The target is a thiol-disulfide isomerase or thioredoxin from Natrialbaceae.

Target sequence: MRRREVLAGAAGLAALGGGAIAVSERNPLESDAAVDPIELETIDAPGSDAGTVAVPERGRVTFVELFATWCGVCQDMMEPLGRVHEDLDGDVQFVSVTGEPIGNTITREDVADWWREHDGNWPVALDSDLELTEALDGSGVPYAYVLNEDNVVTWSGRGRKSAEEIRSAIDTAGGE

Starting minibinder: NERFERIARYLMKQLALAKGKPDLRRKIRAQLEDTYRAAVAAGMTEQEVRDMYERVGREVAREQ

Computed backbone of the complex, before any changes:
Amino acid sequence: MRRREVLAGAAGLAALGGGAIAVSERNPLESDAAVDPIELETIDAPGSDAGTVAVPERGRVTFVELFATWCGVCQDMMEPLGRVHEDLDGDVQFVSVTGEPIGNTITREDVADWWREHDGNWPVALDSDLELTEALDGSGVPYAYVLNEDNVVTWSGRGRKSAEEIRSAIDTAGGE
Amino acid sequence: NERFERIARYLMKQLALAKGKPDLRRKIRAQLEDTYRAAVAAGMTEQEVRDMYERVGREVAREQ
Repeated sequence: MRRREVLAGAAGLAALGGGAIAVSERNPLESDAAVDPIELETIDAPGSDAGTVAVPERGRVTFVELFATWCGVCQDMMEPLGRVHEDLDGDVQFVSVTGEPIGNTITREDVADWWREHDGNWPVALDSDLELTEALDGSGVPYAYVLNEDNVVTWSGRGRKSAEEIRSAIDTAGGE
Repeated sequence: NERFERIARYLMKQLALAKGKPDLRRKIRAQLEDTYRAAVAAGMTEQEVRDMYERVGREVAREQ
């Protein structure tokens, strides 16, 4: 590929609306756009039964953590996530989701072993086709999202978060 | 196949974020190799997968 053959369409975009992310903790989606539920496989692991789950589930506040088993910050987040989960009062969907391709390098059993080793005790699901990750515009791990009962993202953030920050985001989505 | 392209794009973005972390990069590259083999097993030719990896790699690099 020659450098002189730059794609003609690379410029000329709406210069203002480009990649601007206006809401730091509550963006990747416009606050009024609902996320359609995506059916994901859940695995047999502590706090998680093998089956399927719709994420985000309509009519509930939803907390989603995108993670990967190779991610050290994701491992560190398991303790504060466990505290938030234990303290939940009411009908909140609380789920962790990995987009890791299941195959020779990582199996369902490997994810379940990781879950057990890091004291997971809530549903863990596979986004093997990355449909949810794309719908949430997730670009790294860990990445956390809170969606209100209408499945509108009200808070999101990549990286380390405190249990207090997550709890506050969940409470806010419920109108508390 | 759209599925394998999504997976390849995700892993290549993670690889870019893992600069300076050789152990992590090795794990991500192993998952790219698994994805390559899965795509061939699903009926793509090796040339088709290589072409897709090259295209996705260029697209990810432009986003950096």

Every structure and effect on binding here is computed by a predictive model, not measured.

The first design makes the swap Tyr10→Gly in the binder's first helix, and it is predicted to be deleterious. Neither version docks convincingly, so contacts cannot explain the result, although glycine generally makes a helix less stable. The starting sequence remains the reference, the best design so far and the base for the next swap.

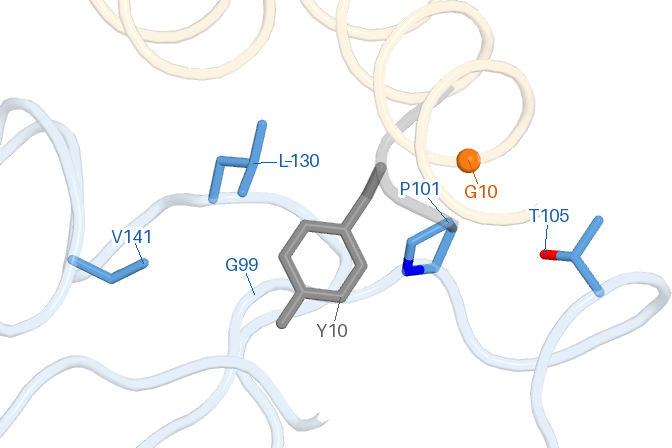
Tyr10→Gly, with the old side chain in gray, the new residue in orange, and target Gly99, Pro101, Thr105, Leu130 and Val141 in blue. The close-ups each come from a single predicted structure, whose polar contacts are dashed; the discussion ignores those that don't recur across predictions.

Asp34→His, in the second helix, is inferior by the score. A short acid gives way to a mostly neutral ring, but the binder's placement is still too uncertain to suggest a cause.

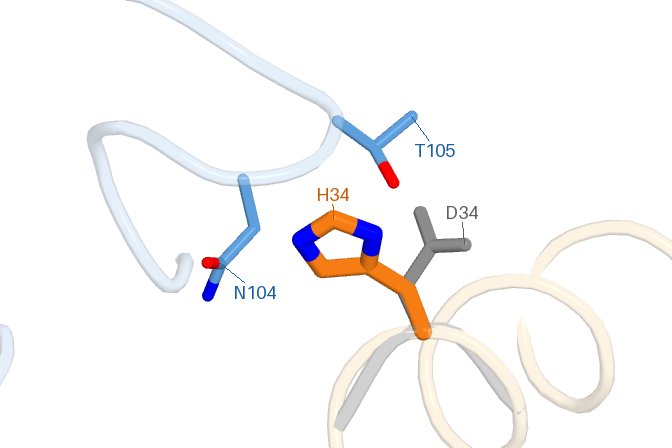
Asp34→His near target Asn104 and Thr105, with the old binder superimposed on the new pose.

Asp34→Glu is predicted to be beneficial. The binder now has a defined position, with Glu34 resting against Gly103 and Asn104 in a target loop. It hydrogen bonds to the backbone of Asn104 and Thr105, and also to the Thr105 side chain. Glutamate has the same charge as aspartate and one more methylene, which probably lets its carboxylate reach these donors. This design becomes the reference.

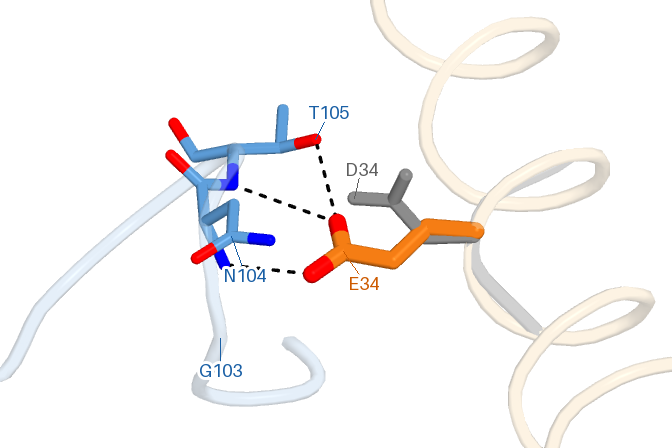
Asp34→Glu beside target Gly103, Asn104 and Thr105, with the old binder overlaid on the new pose.

Tyr36→Phe removes a hydroxyl from the second helix and is predicted to be damaging. Neither ring makes lasting contact with the target, so the interface offers no explanation. Tyr36 stays.

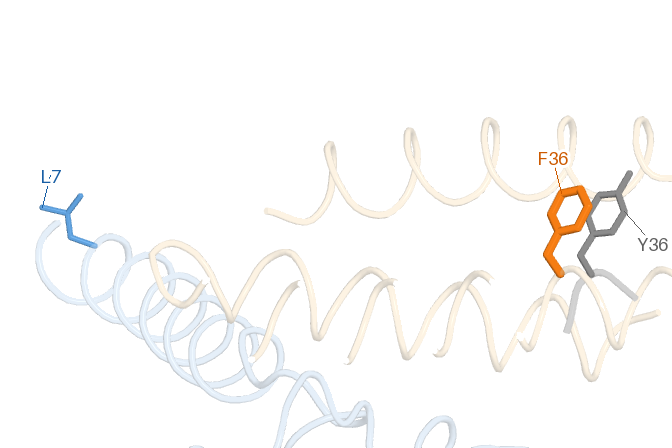
Tyr36→Phe, shown with target Leu7.

With Glu34→Asn, the design is far inferior by the score. Where glutamate bonded to target Asn104 and Thr105, asparagine leaves the binder without a reliable placement. The shorter, uncharged amide seems a poor substitute for the carboxylate at this loop.

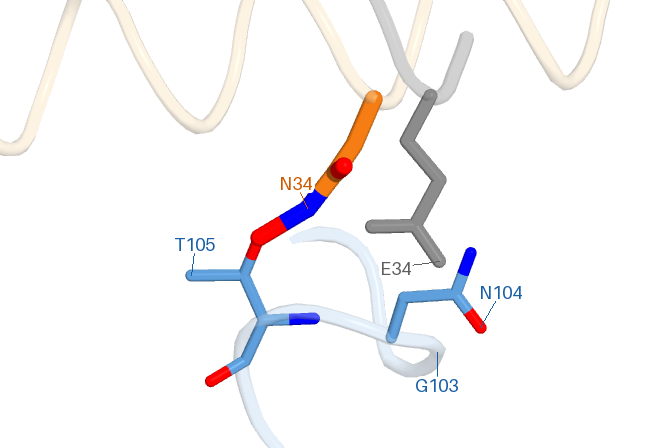
Glu34→Asn next to target Gly103, Asn104 and Thr105.

Back in the first helix, Arg6→Asn is predicted to be deleterious. The arginine hydrogen bonds to the backbone of target Asp129 and lies against Leu130 and Glu134, and without it the docking becomes uncertain. A long, positive side chain plausibly suits this acidic patch, and asparagine has neither the reach nor the charge.

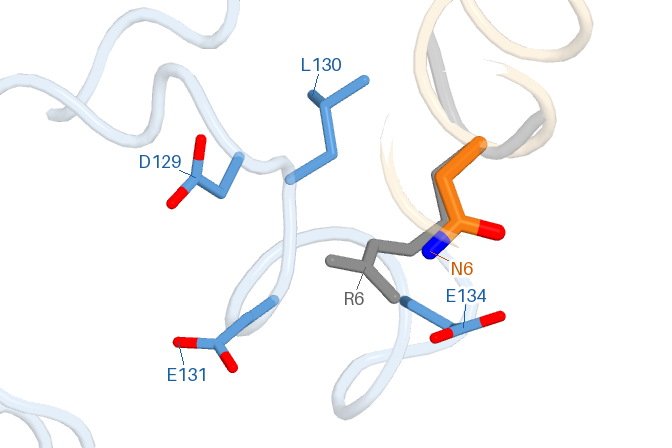
Arg6→Asn, with the variant placed on the earlier pose near target Asp129, Leu130, Glu131 and Glu134.

Leu32→Phe, in the second helix, is predicted to be neutral. Neither side chain consistently touches the target. Elsewhere, the binder's Tyr10 picks up contacts with target Glu100 and Pro101, but these bring no clear gain, and the reference keeps Leu32.

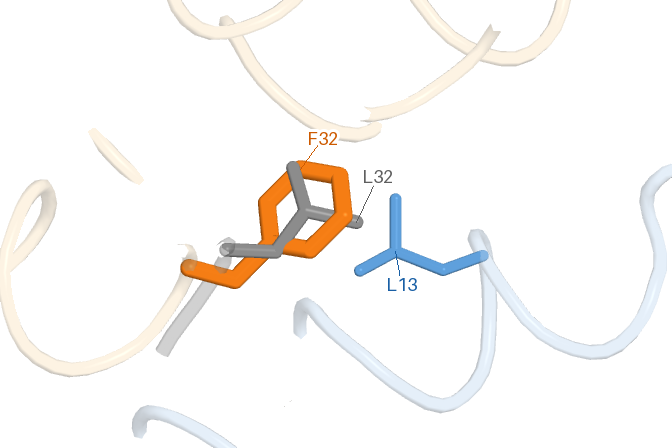
Leu32→Phe, shown with target Leu13.

Leu24→Met, early in the second helix, is predicted to be strongly advantageous. Leucine touched only target Trp70, whereas methionine also reaches Cys71. Further along the helix, the binder's Lys27 now leans on Trp70, and its Gln31 hydrogen bonds to target Trp70 and Glu100. A flexible, unbranched side chain may let this whole stretch settle more closely around the tryptophan. The new reference carries Leu24→Met + Asp34→Glu.

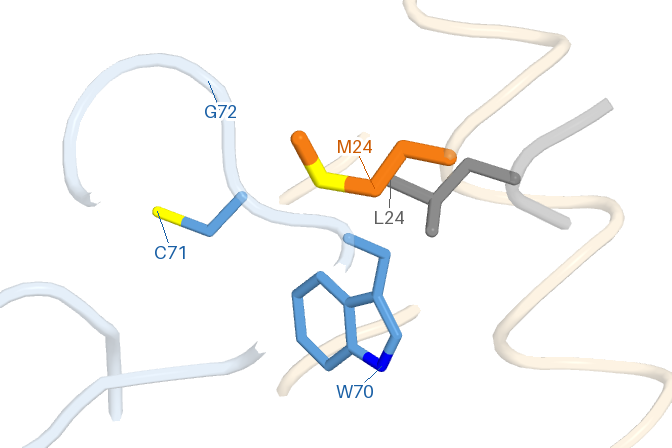
Leu24→Met beside target Trp70, Cys71 and Gly72.

At the same position, Met24→Glu is superior by the score. Glutamate stays against target Trp70 and trades the Cys71 contact for a hydrogen bond to the backbone of Gly72. Its methylenes can cover the ring while its tip engages the loop, which apparently outweighs the loss of the bond between binder Gln31 and Trp70. Glu24 replaces methionine in the reference.

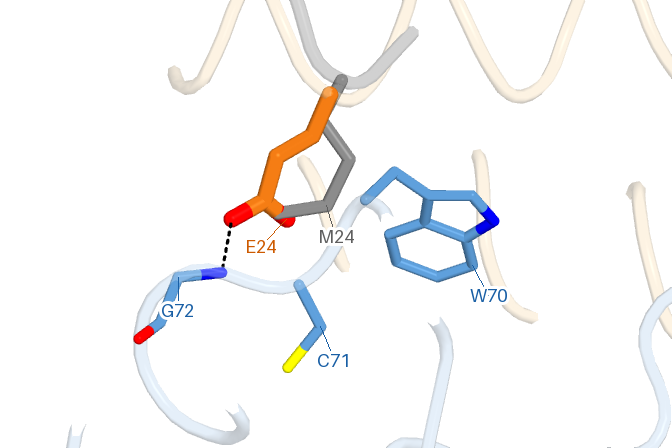
Met24→Glu with target Trp70, Cys71 and Gly72.

Lys13→Arg, in the first helix, is predicted to be tolerated, with essentially no change. The lysine only grazes target Ser139, and arginine finds no regular partner, so there seems to be little at stake. Lys13 is retained.

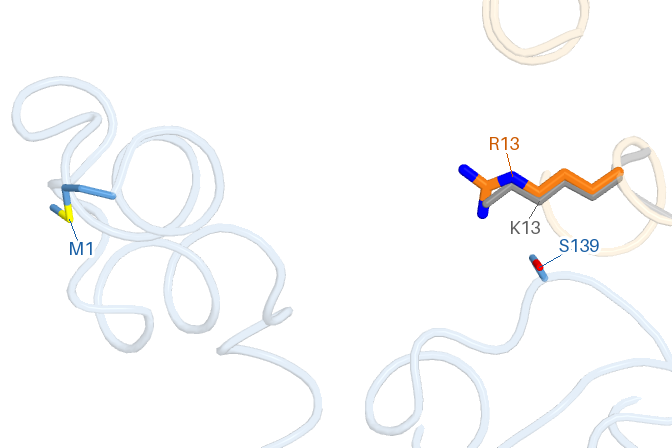
Lys13→Arg, shown with target Met1 and Ser139.

Gln31→Asp is predicted to be severely damaging. From the second helix, glutamine hydrogen bonds to target Glu100 and sits against Pro101 and Thr105, while aspartate manages only a hydrogen bond to Thr105. The binder shifts, and although its Arg6 now touches target Leu130, its Glu34 loses the Gly103 contact and the backbone bonds to Asn104 and Thr105. Aspartate may be too short to fill the space, and its charge may be unwelcome near Glu100.

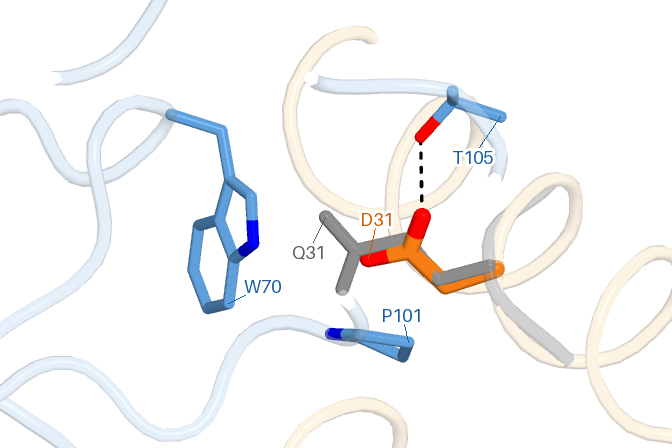
Gln31→Asp near target Trp70, Pro101 and Thr105, with the old binder aligned to the new pose.

The design carrying Glu24→Tyr is far inferior by the score. Tyrosine contacts target Trp70 and bonds to its backbone, but the bond to Gly72 disappears and the binder moves. Binder Gln14 leaves target Gly140, Lys27 comes off Trp70, and Gln31 exchanges its Glu100 bond for one to the Pro101 backbone. The bulky ring seems to fit only at the expense of other parts of the interface.

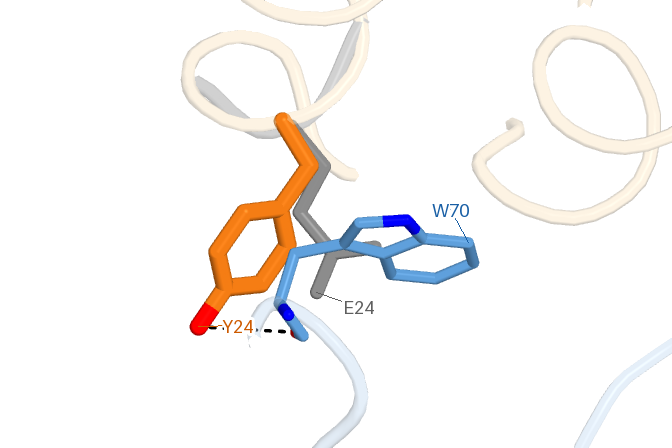
Glu24→Tyr at target Trp70, with the old binder superimposed on the new pose.

Glu34→Lys reverses a charge and is predicted to be highly deleterious. Glutamate engages target Gly103, Asn104 and Thr105, but lysine holds only Thr105, through packing and a backbone hydrogen bond. As the binder repositions, its Leu11 and Gln31 both lose target Pro101. Lysine's amino group donates hydrogen bonds, a likely mismatch for a site that appears to favor an acceptor.

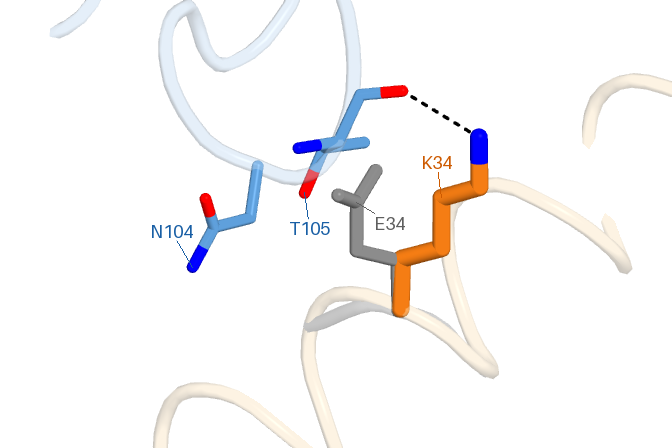
Glu34→Lys by target Asn104 and Thr105, with the old binder overlaid on the new pose.

For Glu34→His, the predicted damage is large. Histidine still lies against target Gly103, Asn104 and Thr105, yet makes none of glutamate's hydrogen bonds, and binder Gln31 slips off Thr105. This suggests that covering the loop is not enough without the polar interactions.

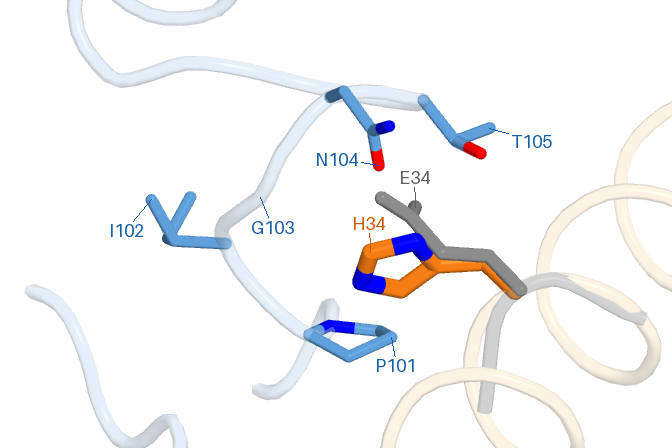
Glu34→His along the target loop from Pro101 to Thr105.

Glu34→Met is inferior by the score. Methionine covers the same target residues and adds Pro101, but forms no hydrogen bonds. The pose changes, bringing binder Arg6 onto target Leu130 and taking binder Gln31 away from Thr105. The extra nonpolar packing may be why this swap costs less than histidine or lysine.

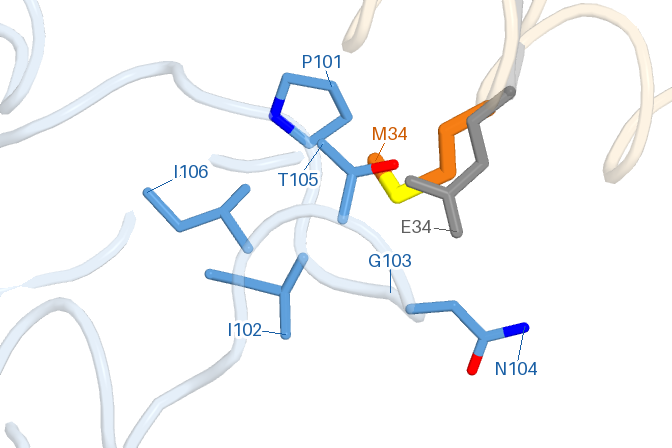
Glu34→Met along the target loop from Pro101 to Ile106.

Gln31→Leu is predicted to be neutral. Leucine gives up the hydrogen bond to target Glu100 while preserving the contacts with Pro101 and Thr105. Set beside the aspartate result, this implies that an uncharged side chain large enough to pack matters more here than that bond. The reference keeps Gln31.

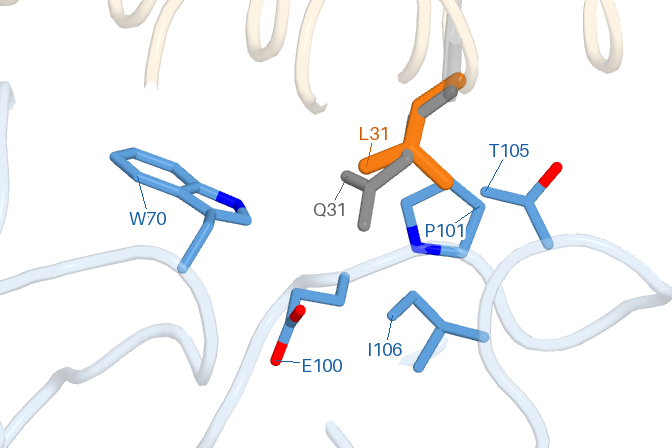
Gln31→Leu among target Trp70, Glu100, Pro101, Thr105 and Ile106.

Glu34→Asn, this time in the reference containing Glu24, is predicted to be deleterious. Asparagine touches only target Thr105 and loses all of glutamate's hydrogen bonds to the loop. The penalty is smaller than it was with Leu24, perhaps because the binder now has a better hold near target Trp70.

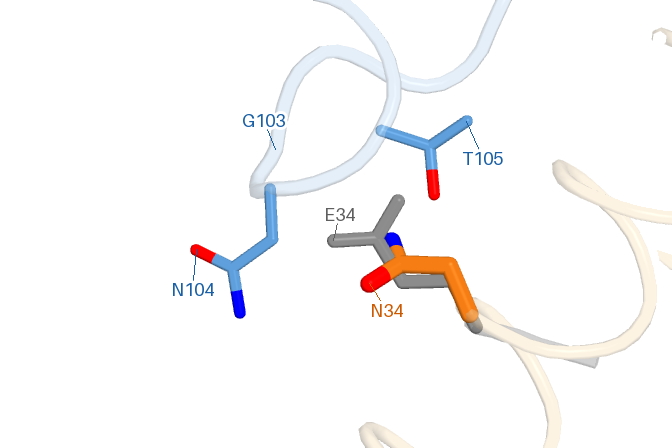
Glu34→Asn with target Gly103, Asn104 and Thr105.

The best design overall is Leu24→Glu + Asp34→Glu. It is far superior to the start by the score, and its interface is predicted with confidence.

Final sequence: NERFERIARYLMKQLALAKGKPDERRKIRAQLEETYRAAVAAGMTEQEVRDMYERVGREVAREQ

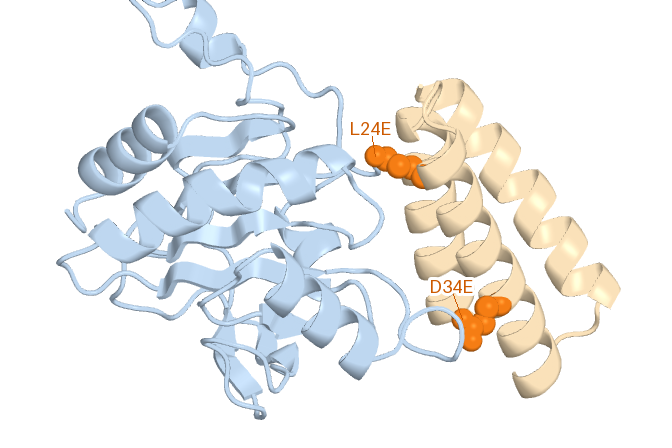
The final complex, with the target in pale blue, the binder in pale orange, and the side chains from Leu24→Glu + Asp34→Glu as orange spheres.

For this target, the predictions favor a second helix that grips two loops with glutamates. Binder position 34 wants a carboxylate long enough to hydrogen bond to target Asn104 and Thr105, and every alternative tried there is inferior. Position 24 does best with a flexible side chain that lies against target Trp70 and bonds to the Gly72 backbone, while binder Lys27 and Ile28 also pack on the tryptophan. Between the glutamates, position 31 accepts an uncharged, medium-sized residue, glutamine or leucine, against target Pro101 and Thr105.

On the first helix, the predictions favor keeping the long, positive Arg6 by target Asp129 and Glu134, and the aromatic Tyr10, which ends up against target Gly99, Leu130 and Thr133. The modelled interface also includes binder positions that were never varied: Arg3 forms a salt bridge with target Asp129, the nonpolar Ile7 and Leu11 cover Pro101, and Gln14 meets Trp70 and Gly140.

The swaps to avoid are any of those tried in place of Glu34, a bulky tyrosine at 24, a short acid at 31, asparagine at 6, glycine at 10 and, for reasons the contacts do not reveal, phenylalanine at 36. Conservative swaps at 13 and 32, which have little contact with the target, are predicted to make no real difference.